# Fitting an antibody to a Spirosoma DUF1493 protein

The target, a DUF1493 family protein from Spirosoma: MDELFTRLGQQWDETGFFGLLRDQNLRFDLGEQALEILKEIDFSELDQIPKQYISLLWFIPISMEWQGQRLADRTEKSILHQYIKLQSEILNELERILDVP

The starting antibody Fv: VH: QVQLVQSGGEVKKPGASVKVSCKASGYTSTFHFYSWVRQAPGQGLEWMGWIFPFFGETNYEQKFQGRVTMTTDTSTGTAYMELRSLTSDDTAVYYCARYYFPSISSLFYLILSVWGQGTTVTVSS VL: DIQLTQSPDSLAVSLGERATINCKSSQSLILLVLGGDPLAWYQQKPGQPPKLLIYWASRRFSGVPDRFSGSGSGTDFTLTISSLQAEDVAVYYCQQGYLLSTTFGGGTKVDIK

Modelled complex:
């Protein structure tokens, strides 16, 4: 079994970073775990990016932006800046992983 | 470099369906979104929906939900749009267009850089 | 959900003069992570498909003459043609691409006075 795929999928579950974020439950400790999972993903030795991985990755940027917009008026500016920093770091990793021509 | 070539114009009766094709030529990737946009005579541009061929994922404008189906044949590089239960209000030029998508960040600012030549669909009794 | 309202519906401008087209969004288009506005402008001449001019509210697409400029942020956006030329007679549309959404404005017809 692909352990990394399973760990990535769990981030969308009700106890994972992206899953909790959907309910406006922002957990930076879980966000850092999600970021570390993304940093472990490396497709440079493969001919193709695995389709099942793409299904878990491609919507992350949209989900984070949408949930960030919902948080913007209800969150202290310092916390929102921290969120945007995490969002940017995650986006940078996704650009690396999903090197699209 | 990429060109989108659409199927020819069609004349249909009310209640019929139409299926328009859009073939990409030149170098293409399956990791691109395609949009369908129509324009009734003398009217503005009306977005109908997009399709993401890699997964077959679609997003339809609410007005067309239930009447439109967008599909792709990735082996031929062809996108299709089918509109059912036609009325005279569906008389329009139908365009396919491709979003500019150099990276995942492009999801934040979807723009239509390549357009097909358009397909005229006329619905009359 | 996002509606774009263009104004005016049409305008006539003397050759060499400035043409200004406005686009108003029903909600702010500002993105958090990138800090910009996913707003584009298109030119359409009779019998032709639309042609991309401006994206990200203010960036010219490749090959677009520098007399075309875009400005604005949030809800209010402007396309300016600094010195109108005969080939600029067309209908102009704004378009938003906010979070996988797509909406066009109603269009503005530009003619020579």
């Amino acid at each position: 079994m692909d352990e990394l795929f399973t760990r990535l999928g769990q981030q969308w579950d009700e106890t994972g970073f992206f899953g909790l974020l959907r309910d406006q439950n922002l957990r930076f400790d879980l966000g850092e775990q999600a970021l570390e999972i993304l940093k472990e993903i490396d497709f440079s030795e493969l001919d193709q990016i695995p389709k099942q991985y793409i299904s878990l990755l491609w919507f992350i940027p949209i989900s984070m932006e949408w949930q960030g917009q919902r948080l913007a008026d209800r969150t202290e500016k310092s916390i929102l800046h921290q969120y945007i920093k995490l969002q940017s770091e995650i986006l940078n990793e996704l650009e690396r992983i999903l090197d699209v021509p | 470099q990429v060109q989108l070539v659409q199927s020819g114009g069609e004349v249909k009766k009310p209640g019929a369906s139409v299926k328009v094709s859009c073939k990409a030529s030149g170098y293409t990737s399956t990791f691109h979104f395609y949009s369908w946009v129509r324009q009734a005579p003398g009217q503005g541009l009306e977005w109908m929906g997009w399709i993401f061929p890699f997964f077959g994922e679609t997003n339809y404008e609410q007005k067309f939900q239930g009447r439109v189906t967008m599909t792709t044949d990735t082996s031929t590089g062809t996108a299709y749009m089918e509109l059912r239960s036609l009325t005279s209000d569906d008389t329009a030029v139908y365009y396919c267009a491709r979003y500019y998508f150099p990276s995942i960040s492009s999801l934040f600012y979807l723009i239509l850089s390549v357009w097909g030549q358009g397909t005229t669909v006329t619905v009359s009794s | 959900d996002i509606q774009l309202t263009q104004s005016p519906d049409s305008l006539a401008v003397s050759l060499g003069e400035r043409a200004t087209i406005n686009c108003k969004s029903s909600q702010s288009l500002i993105l958090l992570v990138l800090g910009g506005d996913p707003l584009a402008w298109y030119q359409q001449k009779p019998g032709q498909p639309p042609k991309l001019l401006i994206y990200w509210a203010s960036r010219r697409f490749s090959g677009v003459p520098d007399r075309f400029s875009g400005s604005g942020s949030g809800t209010d956006f402007t396309l300016t043609i600094s010195s109108l030329q005969a080939e600029d007679v067309a209908v102009y549309y704004c378009q938003q691409g906010y979070l996988l959404s797509t909406t066009f404005g109603g269009g503005t017809k530009v003619d020579i006075k």

The site is mostly helical. Its hydrophobic residues include I54, W58, I62, L91, L98 and V100, alongside polar K51, E65, Q69 and E95. Antibody residues carry HC (heavy chain) or LC (light chain), numbered sequentially along each chain; unprefixed residues belong to the target.

Nothing here is measured in a lab: the structures are computed, and every effect is called from a prediction model's score for the interface. Each step modifies the baseline, the best design so far.

## The CDR-H1 edge

Problem: What does HC F31Y+P102W do?

Solution: It is inferior by the score. HC F31 touches I54 and V100, whereas tyrosine keeps only I54. The tryptophan, like the proline before it, merely grazes V100. Nearby, HC I104 loses L94 and HC S105 loses its hydrogen bond to E95, suggesting that the added bulk disturbs CDR-H3.

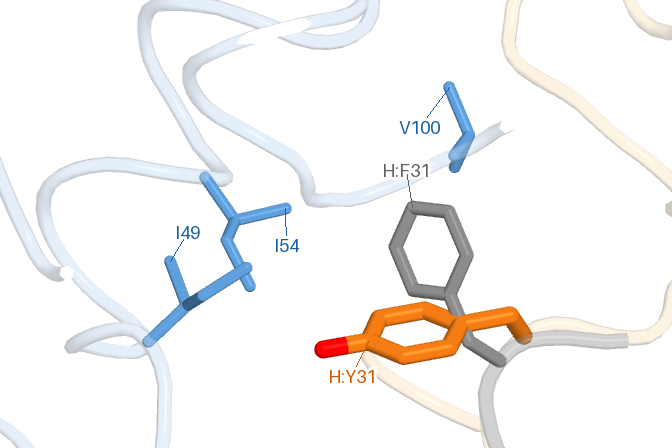
HC F31Y near I49, I54 and V100, with the old side chain gray, the new one orange and target residues blue. Only one of the repeated predictions is pictured each time, with dashes for its possible hydrogen bonds; the text counts only contacts that most of the models share.

Problem: How does HC F31S+S103N fare?

Solution: It is predicted to be severely damaging, and the model cannot place the antibody reliably. Serine offers little to cover I54 and V100, a plausible cost, though the change at HC 103, which only brushes E95, may contribute.

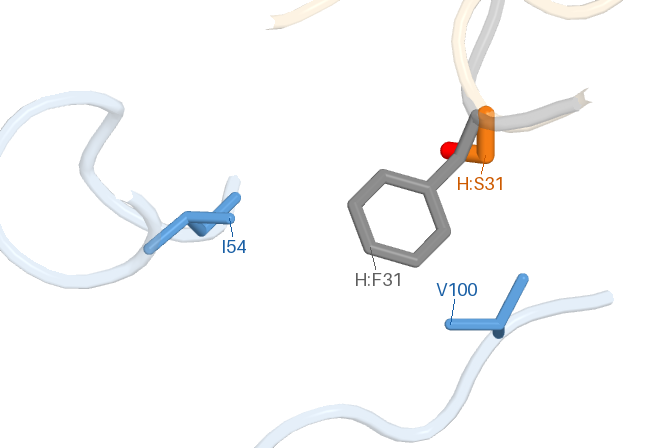
HC F31S overlaid on the baseline pose, with I54 and V100.

## CDR-H2 and the light-chain loops

Problem: What happens with HC F54Y + LC L31K+L32R?

Solution: The result is far inferior by the score, with no dependable pose. Positive charges might seem to suit E65, but both leucines rest against it, and LC L32 also reaches G68, Q69 and I84. That fit may matter more than charge. HC 54, beside K51 and I54, changes too, so blame is uncertain.

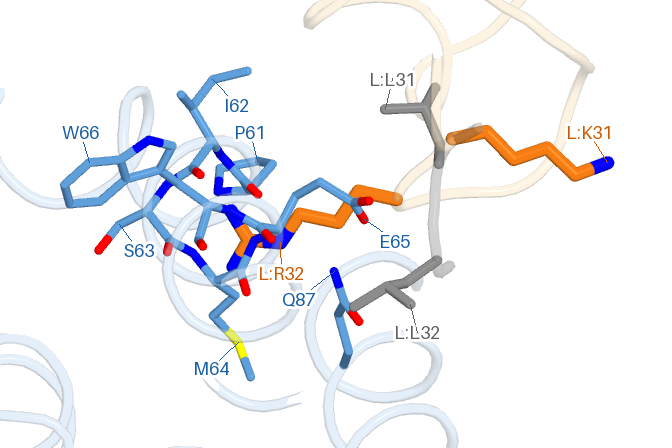
LC L31K+L32R overlaid on the baseline pose, near I62, E65, W66 and Q87.

Problem: What about HC F52Q + LC V33N+L100E?

Solution: Heavy damage is predicted, and the docking becomes uncertain. HC F52 lies against W58, LC L100 against W58, F59 and I62, and LC V33 against Q87 and S88. Polar replacements probably cover this surface poorly, especially glutamate, whose charge is costly to bury.

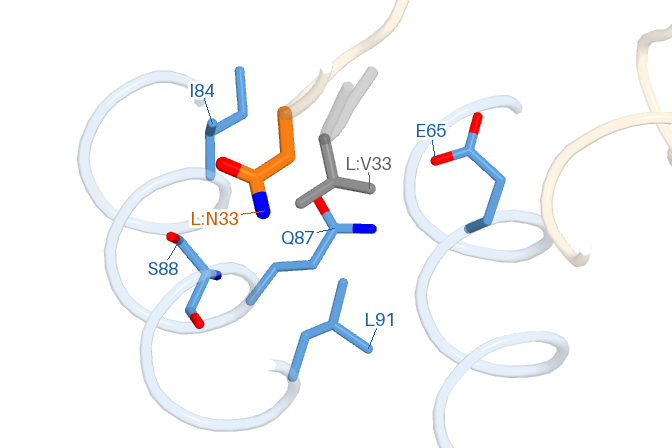
LC V33N with E65, I84, Q87, S88 and L91.

Problem: Where does HC F54L+F55K+S105E lead?

Solution: It is markedly inferior by the score and yields no trustworthy complex. The two phenylalanines cover K51 and I54, while HC S105 hydrogen-bonds to E95. Lysine near K51 and glutamate near E95 could each introduce repulsion.

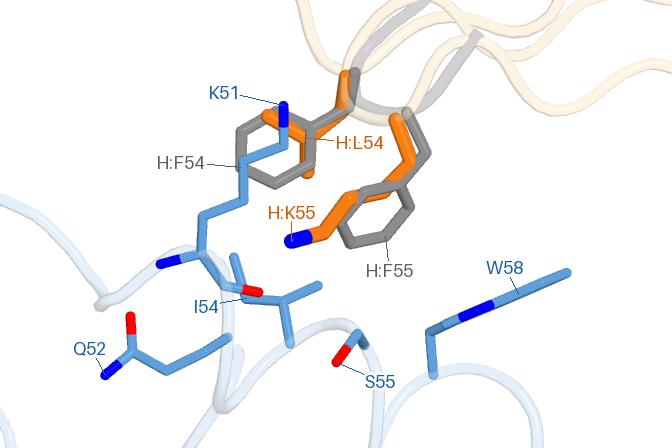
HC F54L+F55K overlaid on the baseline pose, near K51, I54, S55 and W58.

Problem: What is the effect of HC F55Y + LC L34P?

Solution: The pair is predicted to be tolerated, without displacing the baseline. Tyrosine gains a hydrogen bond to the K51 backbone but gives up I54, and proline drops a marginal contact with L91. Gains and losses seem to cancel.

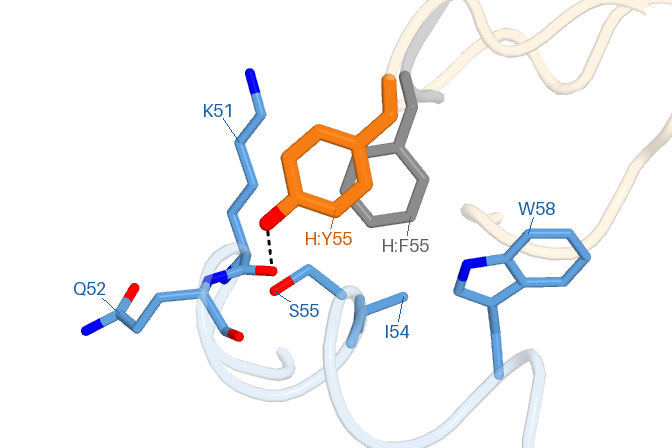
HC F55Y with K51, I54, S55 and W58.

Problem: How does HC F31Q+F101L + LC I30V compare?

Solution: The score rates it inferior. Glutamine leaves I54 and V100 and only skims L98, while HC 101 loses its faint touch on V100. LC V30 preserves the backbone hydrogen bond to Q69, so the heavy-chain losses look the likelier cause.

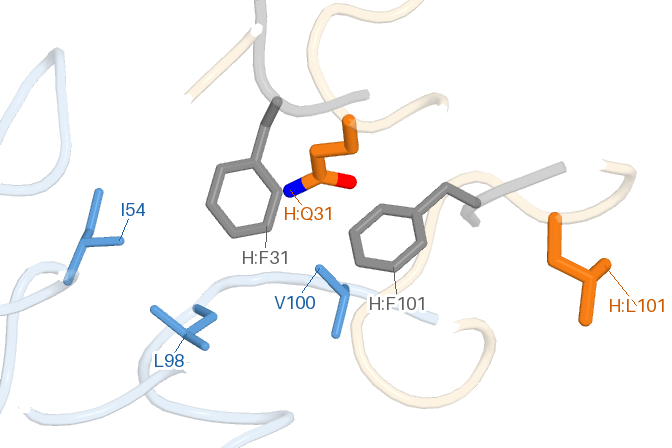
HC F31Q+F101L with I54, L98 and V100.

Problem: What comes of HC F54W + LC L32P+L99M?

Solution: It is predicted to be very damaging, leaving the binding mode unresolved. Proline lacks the backbone NH that LC L32 probably donates to E65. The other substitutions alter residues that contact K51 and I54 (HC F54) and I62, E65 and W66 (LC L99), and may add to the cost.

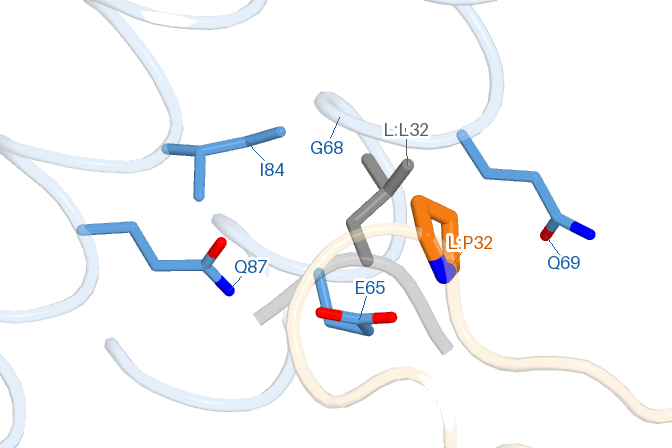
LC L32P with E65, G68, Q69, I84 and Q87.

Problem: What does LC I30V+L31Y do?

Solution: By the score it is much inferior, and no reliable pose emerges. Valine at LC 30 retains the Q69 bond in the earlier step, so suspicion falls on tyrosine, which may be too large for the leucine's place against E65.

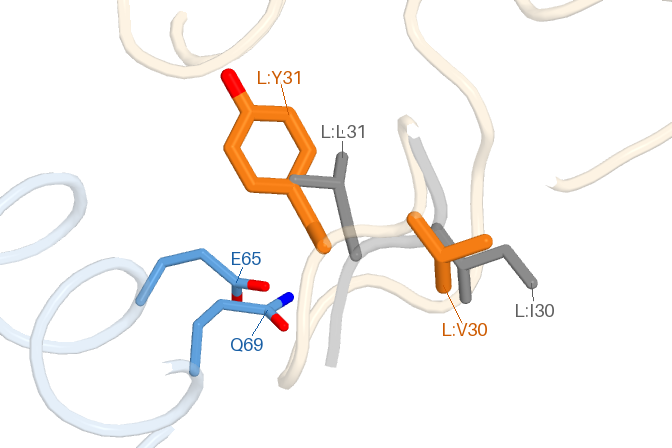
LC I30V+L31Y overlaid on the baseline pose, with E65 and Q69.

## The heavy-chain face from I54 to V100

Problem: How does HC F31I+F55I fare?

Solution: It is predicted to be advantageous and becomes the baseline. HC I31 keeps V100 and trades I54 for L98. HC I55 trades K51 for W58, and HC F52 now reaches I54. Compact, branched side chains may settle better on this hydrophobic surface than rings, though neither substitution is tested alone.

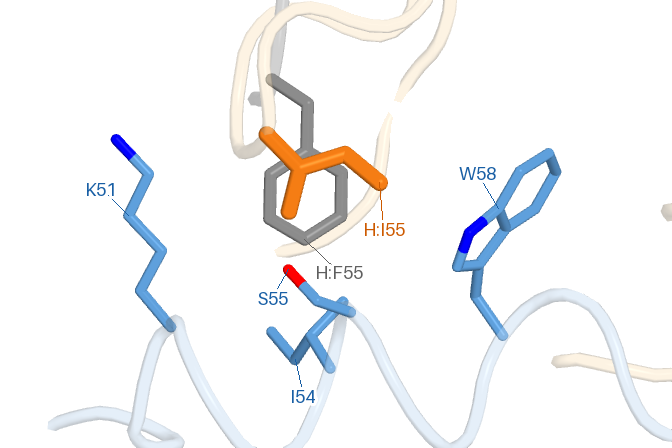
HC F55I with K51, I54, S55 and W58.

Problem: What follows from HC F54I+I104V+F108L?

Solution: This trio is superior by the score and joins the baseline. HC V104 keeps L94, E95 and L98, adding V100 and a backbone hydrogen bond to E95. HC L108 exchanges L91 for I62, while HC S105 picks up L91 and loses its side-chain bond to E95. HC I54 releases K51 but still touches target I54. Smaller side chains may let CDR-H3 sit closer, although the credit belongs to the set.

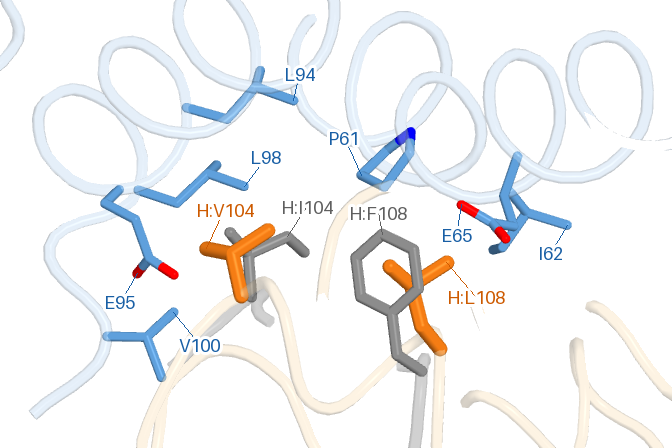
HC I104V+F108L with P61, I62, E65, L94, E95, L98 and V100.

## CDR-L1 and the heavy-chain rim

Problem: What happens with HC I31R + LC V33I?

Solution: The prediction is for substantial damage. Arginine hydrogen-bonds to the L98 backbone but forfeits the isoleucine's packing with L98 and V100. LC I33 gains L91 as HC S105 loses it. A charge beside that hydrophobic edge may be unwelcome, but either substitution could be responsible.

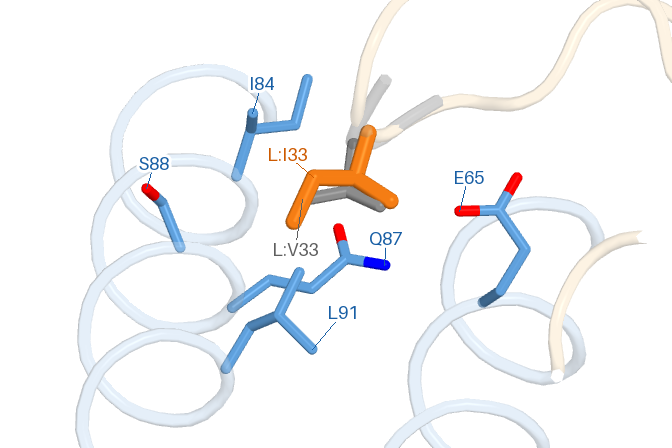
LC V33I with E65, I84, Q87, S88 and L91.

Problem: And HC S29F + LC V33I?

Solution: This pairing is inferior by the score. HC 29 has no stable target contact before or after, and LC I33 keeps the valine's partners, E65, Q87 and S88. The contacts do not explain the drop.

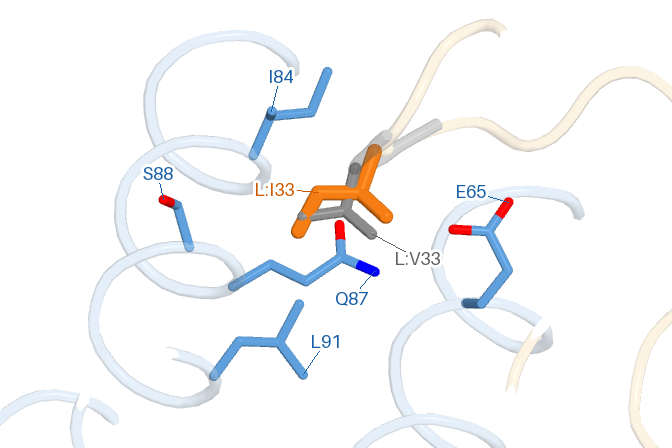
LC V33I beside E65, Q87, S88 and L91.

Problem: What about HC Y99N + LC V33I?

Solution: It is predicted to be strongly damaging. LC I33 reaches L91 but loses the backbone hydrogen bond to E65. HC S105 loses L91 and its backbone bond to E95, and LC L99 leaves E65. HC 99 makes no lasting target contact either way, so the tyrosine may support the loops from within.

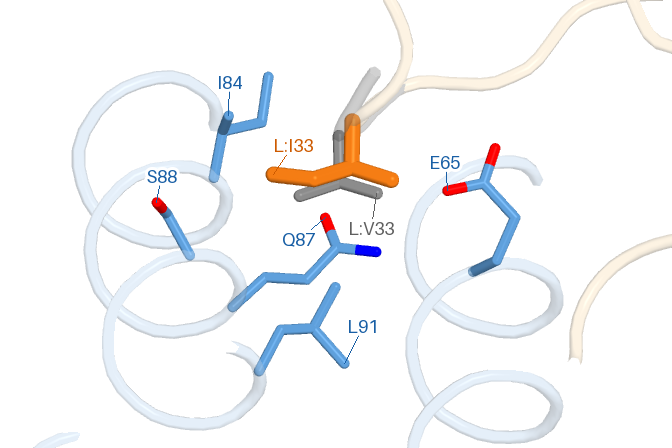
LC V33I among E65, I84, Q87, S88 and L91.

Problem: How does LC I30W+L31F compare?

Solution: It comes out inferior by the score. The backbone bond to Q69 and the packing against E65 both persist, leaving no obvious cause. The rings add bulk without finding new partners.

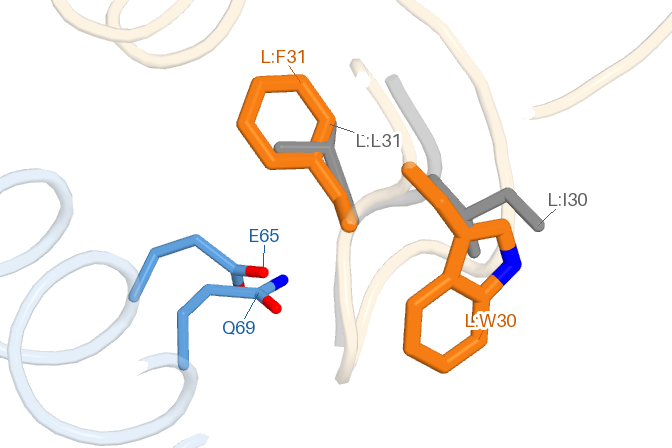
LC I30W+L31F with E65 and Q69.

Problem: What does HC I31P+S103K + LC L31I do?

Solution: The score is essentially unchanged, and the baseline stands. Proline gives up L98 and V100, lysine settles against the oppositely charged E95, and LC I31 keeps E65. Elsewhere, LC V33 gains L91 while heavy-chain contacts with I54, S55 and E65 lapse. The lysine may offset these losses, or packing at HC 31 may be dispensable.

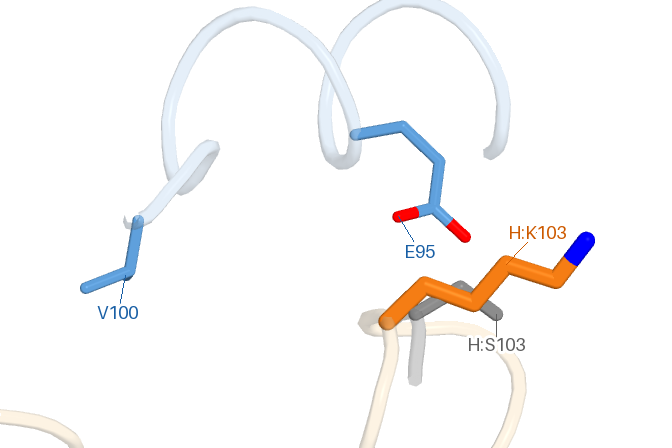
HC S103K with E95 and V100.

## The whole interface

The best design carries HC F31I+F54I+F55I+I104V+F108L and the original light chain. It is far superior to the start by the score, with a confidently predicted interface.

Its sequence: VH: QVQLVQSGGEVKKPGASVKVSCKASGYTSTIHFYSWVRQAPGQGLEWMGWIFPIIGETNYEQKFQGRVTMTTDTSTGTAYMELRSLTSDDTAVYYCARYYFPSVSSLLYLILSVWGQGTTVTVSS VL: DIQLTQSPDSLAVSLGERATINCKSSQSLILLVLGGDPLAWYQQKPGQPPKLLIYWASRRFSGVPDRFSGSGSGTDFTLTISSLQAEDVAVYYCQQGYLLSTTFGGGTKVDIK

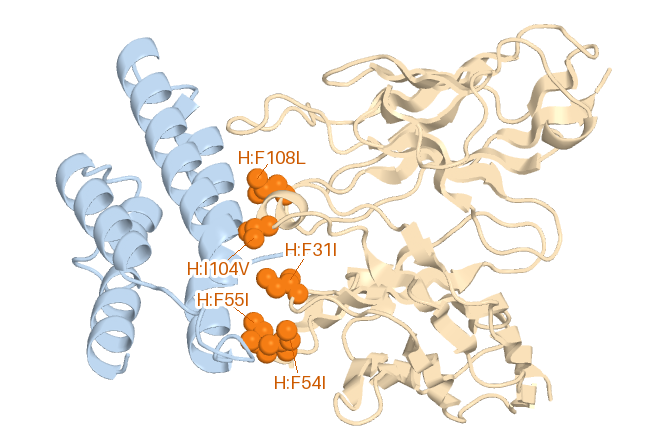
The final complex, with the target pale blue, the antibody pale orange and substituted side chains as orange spheres.

The predictions favor hydrophobic cover around W58, F59 and I62, supplied by HC F33, W50, F52, I55 and L107 and LC L100. They also favor compact aliphatic residues at HC 31, 54, 55, 104 and 108, spanning target I54, P61, I62, L94, L98 and V100, although these gains come in groups.

The polar anchors use the antibody's backbone: HC V104 and S105 bond to E95, LC L32 and V33 to E65, and LC I30 to Q69. Modest aliphatic side chains suit LC 30–33, with LC L99 covering E65 and W66.

Judging from combined substitutions, the predictions disfavor aromatics at LC 31, proline at LC 32, isoleucine at LC 33, asparagine at HC 99, and charges replacing hydrophobic contacts.